Engineer: Which surface of the target, a bacterial MbtH-like domain-containing protein, does this antibody Fv cover?

Target: MDENTRYQVLRNDEDQYSLWPADVDVPAGWQAVGKEGTEAECSAYVDEVWTDMRPRSLRERMENAEA

Starting Fv: VH: QVQLQQSGAELARPGASVKLSCKASGYDISVALIQWLKQRPGQGLEWIGAIRLSSGKPKFTQKFKDKATLTADKSSTTAYMQLSSLASEDSAVYYCARHTYSFNGIDYWGQGTTLTVSS VL: QAVVTQESALTTSPGETVTLTCRSSTGAVPSSYFANWVQEKPDHLFTGLIGGFFIRIPGVPARFSGSLIGDKAALIITGAQTEDEAIYFCALWLSNHSVFGGGTKLTVL

This is the structural model for those sequences.
Amino acid sequence: MDENTRYQVLRNDEDQYSLWPADVDVPAGWQAVGKEGTEAECSAYVDEVWTDMRPRSLRERMENAEA
Amino acid sequence: QVQLQQSGAELARPGASVKLSCKASGYDISVALIQWLKQRPGQGLEWIGAIRLSSGKPKFTQKFKDKATLTADKSSTTAYMQLSSLASEDSAVYYCARHTYSFNGIDYWGQGTTLTVSS
Amino acid sequence: QAVVTQESALTTSPGETVTLTCRSSTGAVPSSYFANWVQEKPDHLFTGLIGGFFIRIPGVPARFSGSLIGDKAALIITGAQTEDEAIYFCALWLSNHSVFGGGTKLTVL
Repeated sequence: MDENTRYQVLRNDEDQYSLWPADVDVPAGWQAVGKEGTEAECSAYVDEVWTDMRPRSLRERMENAEA
Repeated sequence: QVQLQQSGAELARPGASVKLSCKASGYDISVALIQWLKQRPGQGLEWIGAIRLSSGKPKFTQKFKDKATLTADKSSTTAYMQLSSLASEDSAVYYCARHTYSFNGIDYWGQGTTLTVSS
Repeated sequence: QAVVTQESALTTSPGETVTLTCRSSTGAVPSSYFANWVQEKPDHLFTGLIGGFFIRIPGVPARFSGSLIGDKAALIITGAQTEDEAIYFCALWLSNHSVFGGGTKLTVL
């Protein structure tokens, strides 16, 4: 439980985001986006970039059904 | 030891407003959001909105955007939810809960605040 | 608006393995998608169990695990105990926030 643990930001195939320890193998289905830092720094980044939290497949289905 | 301590039970008249509080302790408030949820008797949970204590920026569902106002006091690490124009359907237990992006989970919950709206 | 569907009730016995499921009205839960599982005990005592990546939240007993089974998220209780009698909620990341299911009442007899 280290408050100074470095995190990286991951994005999945549905354009959803999460934090992951920087020194732990990235789980299947997720890719690093290139942002690393403290938990607070990475959390602030995610809060800024993840504005539509719907899974991408849901977002696309709703957009294709427009009007 | 993460703790969320909610304010006490409220009794209100229709048309009034009430302000509920949720004091967070035991963690770095810049890593997490505080979510607010509503549970009516015998029903499941409804998500109202969320707020990051460190920034004070709230999020709402469409249903609650005109009913609830979320604010935060960073210095006291306390989140607030004001419910306005109270009606009988607002009678419920209201919870605050912590959400972190580090595991995208709702891990720690307050004890709940019971609101009773009676005429 | 997406709806999250769970079994309304399940019954099991001490020592048995029970699986609770969670489905989105918008279709299958992709393998990279994740659910949150929350336990409600009497007197509105809520405790988080499983977060994203199917990670057991610290302090939660090892008999609780999260999984993806087919097109649904699942909570698996391996070796159920009488104190596991509770209501279990699933929450999925839908519609710009977590959407909760209606809950599954688990009875342990």

Analyst: It covers a strand around target S18 and L19, a helix running through E39 and D47, and loops bearing W30, W50 and M53. Numbering is sequential along each chain, not by an antibody scheme. All structures and binding effects here are computed rather than measured.

Engineer: What does light-chain F34I, in CDR-L1, do?

Analyst: Predicted affinity increases, and this candidate becomes the parent sequence. Isoleucine keeps phenylalanine's contact with target W30 and adds Q16, while light-chain N96 reaches target M53. The smaller, branched side chain may fit more snugly.

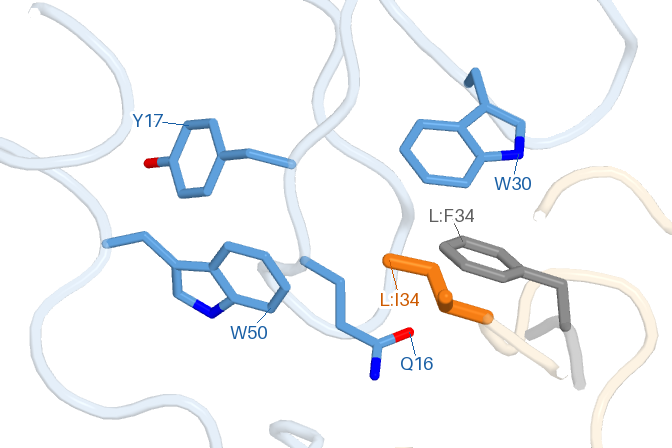
Light-chain F34I by target Q16, W30 and W50, with the old side chain gray, the new orange and target residues blue. Dashes in these pictures mark polar contacts in a single prediction; the description keeps to bonds found in a majority of the models.

Engineer: And heavy-chain S102E with light-chain Y33F+F53W?

Analyst: It underperforms badly in silico, with no reliable pose. In the parent sequence, heavy-chain S102 hydrogen-bonds to target E39, so glutamate might be repelled. But light-chain Y33 and F53 also touch the target, and the cause isn't isolated.

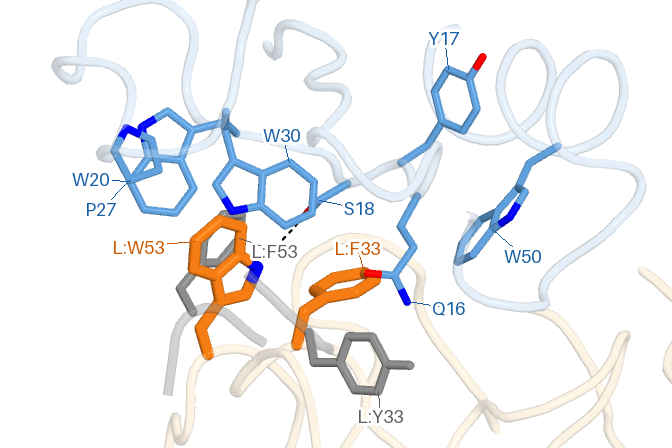
Light-chain Y33F+F53W near target S18, W20, P27 and W30.

Engineer: How about heavy-chain S102A with light-chain F53M+W93L?

Analyst: That is predicted to be tolerated, without gain, so the parent sequence stays. Alanine drops the hydrogen bond to target E39, and methionine gives up the ring's contacts with S18, W20, P27 and W30. In CDR-L3, leucine adds target W50 to M53 and light-chain L94 meets target L58, possibly compensating.

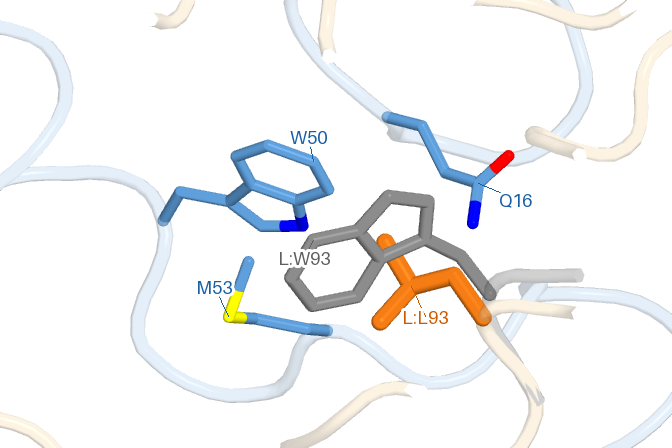
Light-chain W93L beside target Q16, W50 and M53.

Engineer: What comes of light-chain S32T+L94F?

Analyst: A much poorer predicted binder. Threonine keeps the backbone hydrogen bond to target N12, but its packing shifts from N12 to G29 and W30. Phenylalanine, like leucine before it, only grazes the target. These modest changes don't explain so large a drop.

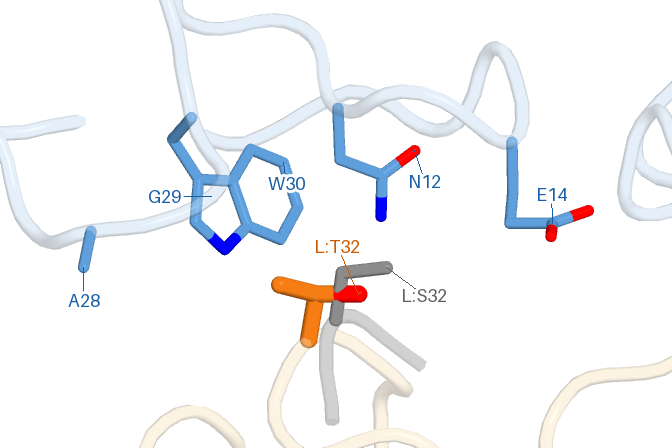
Light-chain S32T among target N12, G29 and W30.

Engineer: Heavy-chain S30K+R52L with light-chain Y33H?

Analyst: The modelled interface deteriorates. Lysine gains contact with target A40, but leucine in CDR-H2 cannot keep arginine's salt bridge to D47. Histidine trades target E14 and P55 for Q16, Y17, W30 and W50, while light-chain I34 loses its contacts. The lost charge pair or the rearranged CDR-L1 could be responsible.

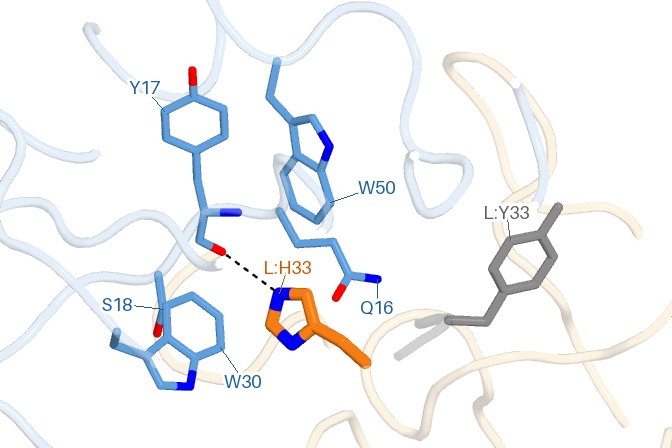
Light-chain Y33H near target Q16, Y17, W30 and W50, with the old binder laid onto the new pose.

Engineer: What about heavy-chain F103Y, in CDR-H3, with light-chain S31T?

Analyst: Predicted affinity decreases. Phenylalanine rests against target W20 and P21, whereas tyrosine finds no lasting contact here, and threonine merely brushes W30. This pair alone can't tell us which replacement is costly.

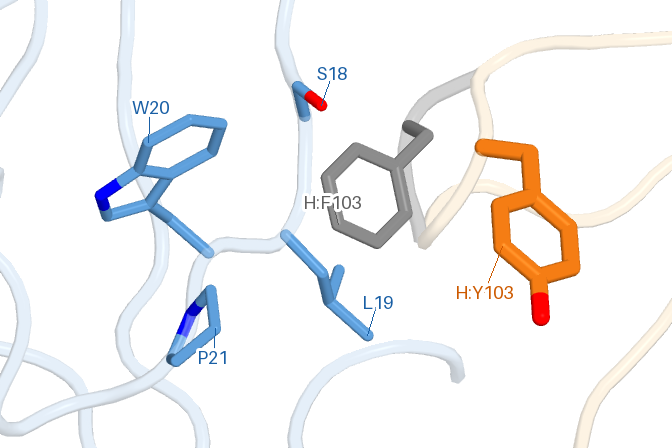
Heavy-chain F103Y by target S18, L19, W20 and P21.

Engineer: How does heavy-chain I29V+S102L fare?

Analyst: Predicted affinity is about level, and neither replacement is kept. Position 29 has no steady target contact either way. Leucine exchanges serine's hydrogen bond to target E39 for broader packing across Y7, L19 and E39, plausibly an even trade.

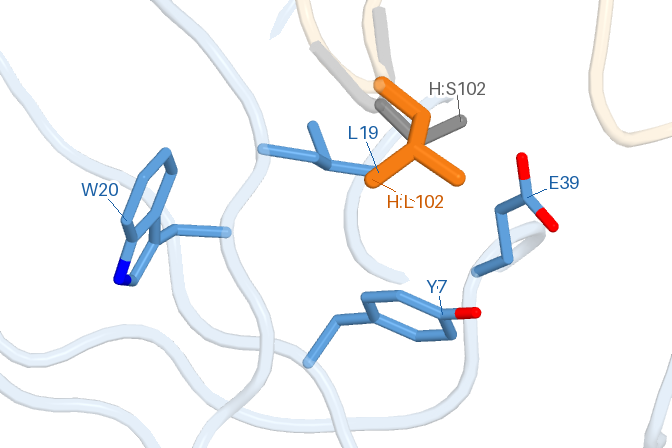
Heavy-chain S102L beside target Y7, L19 and E39.

Engineer: And light-chain S31T by itself?

Analyst: It is predicted to be damaging. Neither residue holds on to the target, so the effect is presumably indirect: among other shifts, light-chain I34 loses target W30 and light-chain N96 moves from target M53 to R54. This replacement could therefore explain the earlier decline alongside heavy-chain F103Y.

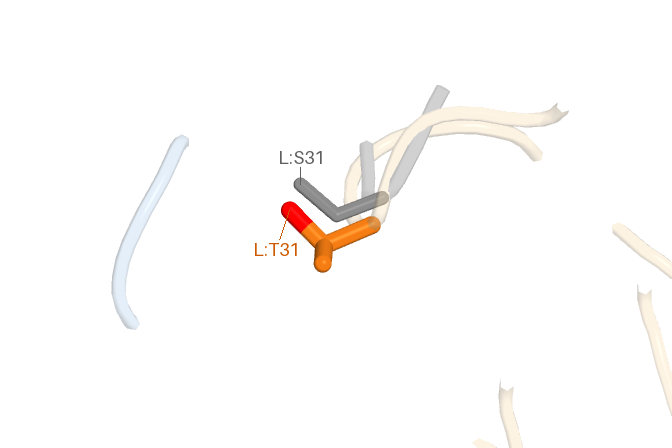
Light-chain S31T, with no target residue close enough to draw.

Engineer: Suppose light-chain S31T comes with heavy-chain L33W+G105S?

Analyst: That candidate outperforms in silico and becomes the parent sequence, with all three replacements. In CDR-H1, leucine hardly reaches target D47, while tryptophan lies against it and donates a hydrogen bond. The other two positions make no steady target contact, so tryptophan is the likeliest contributor, though it isn't isolated.

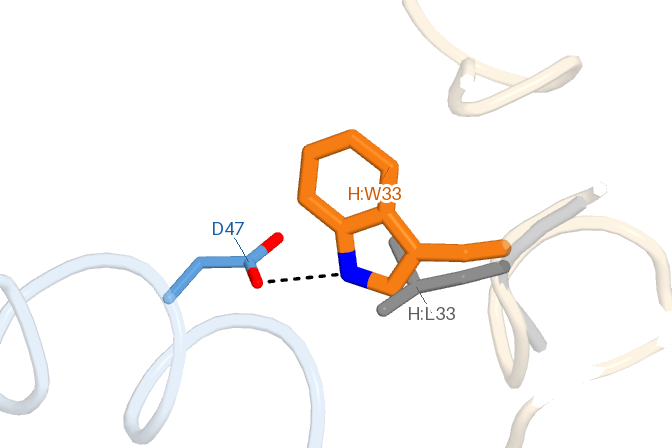
Heavy-chain L33W next to target D47.

Engineer: What happens with heavy-chain R52S+Y101M and light-chain Y33W?

Analyst: The modelled interface deteriorates sharply. Serine forfeits arginine's salt bridge to target D47 and hydrogen bond to S43. Methionine in CDR-H3 keeps target L19, S43 and V46, but loses tyrosine's hydrogen bonds to S18 and D47 and its packing against W50 and M53. The new tryptophan touches target E14. Stripping partners from D47 probably contributes.

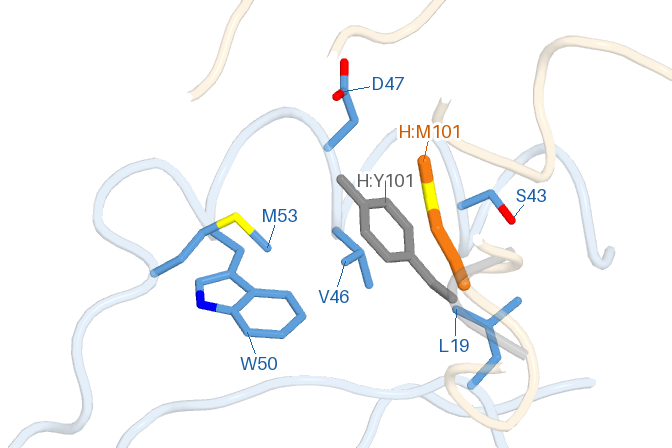
Heavy-chain Y101M among target V46, D47, W50 and M53.

Engineer: And heavy-chain R52Y+Y101V with light-chain F53Y?

Analyst: Predicted affinity decreases steeply, and no dependable pose emerges. Chemically, tyrosine lacks arginine's charge for target D47, valine lacks tyrosine's reach, and the light-chain replacement adds a hydroxyl near a largely nonpolar patch. Any of these might matter.

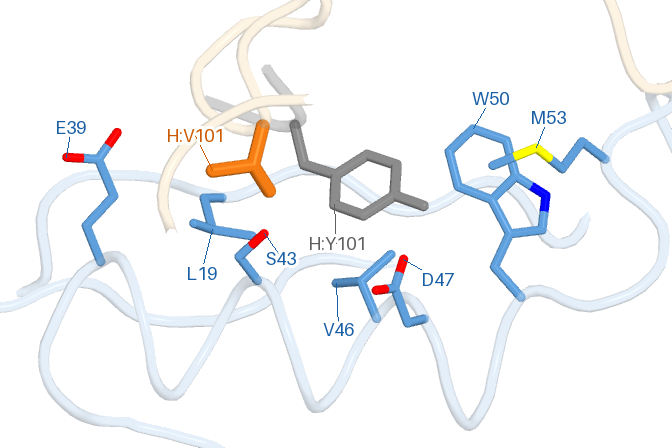
Heavy-chain Y101V near target V46, D47 and W50, with the variant laid onto the earlier design's pose.

Engineer: What does heavy-chain Y101R do alone?

Analyst: It is predicted to be severely damaging. Arginine keeps the backbone bond to target L19, touches S43, V46 and W50, and even forms a salt bridge with D47, though the S18 and M53 contacts go. The site appears to prefer a rigid aromatic ring with a polar tip over a flexible, charged chain.

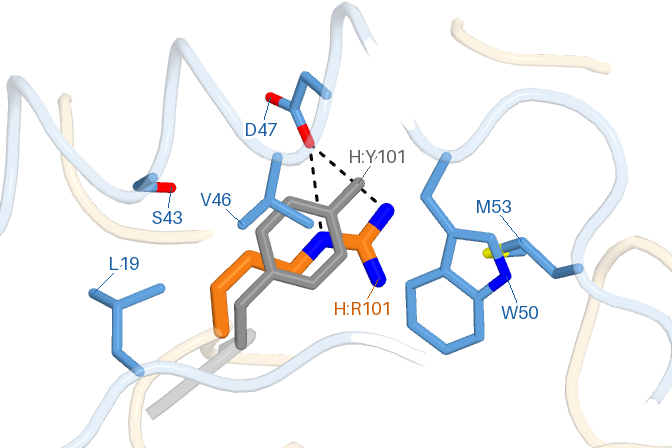
Heavy-chain Y101R among target L19, V46, D47 and W50.

Engineer: How about heavy-chain S102L+F103Y?

Analyst: The modelled interface improves, and both enter the parent sequence. Leucine swaps the hydrogen bond to target E39 for packing against Y7, L19 and E39. Tyrosine retains W20 and P21, and its backbone now hydrogen-bonds to S18 and L19, although heavy-chain W33 loses its packing against target D47. CDR-H3 may sit better along the strand. Both replacements appeared earlier in candidates that gained nothing, so context seems to matter.

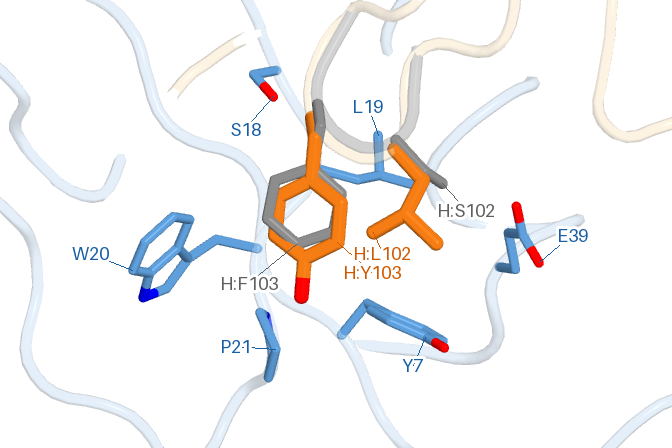
Heavy-chain S102L+F103Y by target Y7, L19, W20, P21 and E39.

Engineer: Light-chain F54G+L94F?

Analyst: It underperforms in silico. Position 54, in CDR-L2, has no stable target contact either way, and the new phenylalanine settles against target L58. Despite other gains, heavy-chain Y103 loses its backbone bond to target L19, as does light-chain W93 to target Q16. Those bonds may outweigh the added contacts, or glycine may loosen its loop.

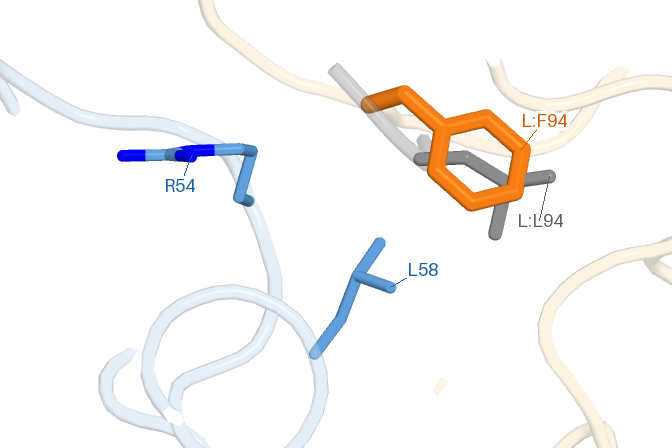
Light-chain L94F near target R54 and L58, with the old binder laid onto the new pose.

Engineer: What of heavy-chain Y101I+Y103W with light-chain N96S?

Analyst: It is a far poorer predicted binder, with no trustworthy pose. It replaces both tyrosines whose backbones bond to target S18 and L19, plus an asparagine touching M53. Losing heavy-chain Y101 is a plausible cause, given the other candidates lacking it.

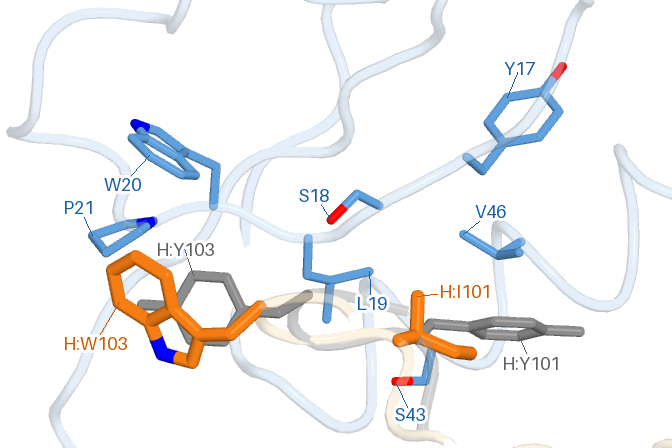
Heavy-chain Y101I+Y103W near target S18, L19, W20 and V46.

Engineer: And heavy-chain L53I with light-chain F53M+S95G?

Analyst: Predicted affinity is essentially unchanged, so the parent sequence stands. Isoleucine makes no steady contact and glycine only skims the target, like their predecessors. Methionine again gives up target S18, W20, P27 and W30. Other contacts come and go, and light-chain S32 regaining target N12 may offset some loss.

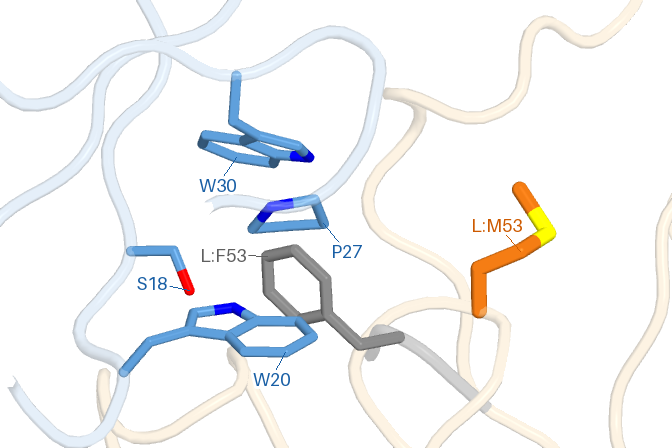
Light-chain F53M beside target S18, W20, P27 and W30.

Engineer: Which design comes out best overall?

Analyst: The one carrying heavy-chain L33W+S102L+F103Y+G105S and light-chain S31T+F34I. It is a far better predicted binder than the start, with a confidently modelled interface.

Its sequence: VH: QVQLQQSGAELARPGASVKLSCKASGYDISVAWIQWLKQRPGQGLEWIGAIRLSSGKPKFTQKFKDKATLTADKSSTTAYMQLSSLASEDSAVYYCARHTYLYNSIDYWGQGTTLTVSS VL: QAVVTQESALTTSPGETVTLTCRSSTGAVPTSYIANWVQEKPDHLFTGLIGGFFIRIPGVPARFSGSLIGDKAALIITGAQTEDEAIYFCALWLSNHSVFGGGTKLTVL

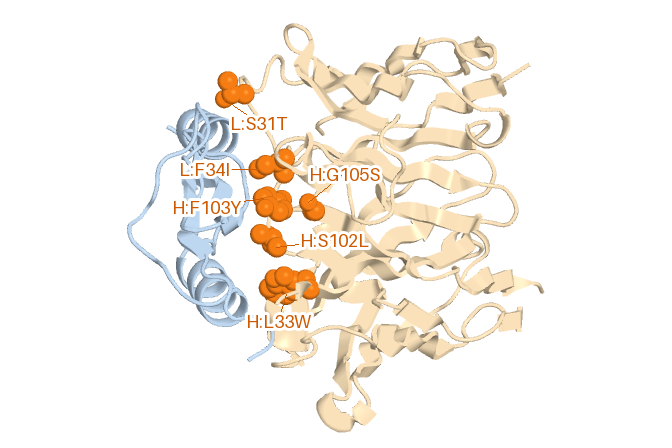
The whole final complex, target pale blue and binder pale orange, with side chains that differ from the start as orange spheres.

Engineer: So what does this target want from a binder?

Analyst: The predictions favor a CDR-H3 whose backbone hydrogen-bonds along target Y17 to L19, with tyrosine at heavy-chain 101 reaching across V46, D47, W50 and M53. Beside it they favor heavy-chain L102 and Y103 as a pair, a nonpolar chain against target Y7 and L19 and a ring against W20 and P21. Target D47 is best served by a positive charge and hydrogen-bond donors, from heavy-chain R52, W33 and Y101.

On the light chain, they favor compact, branched isoleucine at 34 against target Q16 and W30. Light-chain F53 and W93 cover nonpolar patches, but methionine and leucine, respectively, are tolerated there in combinations.

Above all, the predictions argue against replacing heavy-chain Y101, even to gain a salt bridge. Removing heavy-chain R52, placing an acid near target E39 and introducing light-chain L94F also look unfavorable, though each appears only with other replacements. Light-chain S31T is predicted to be damaging alone, so its presence in the best design is no reason to copy it.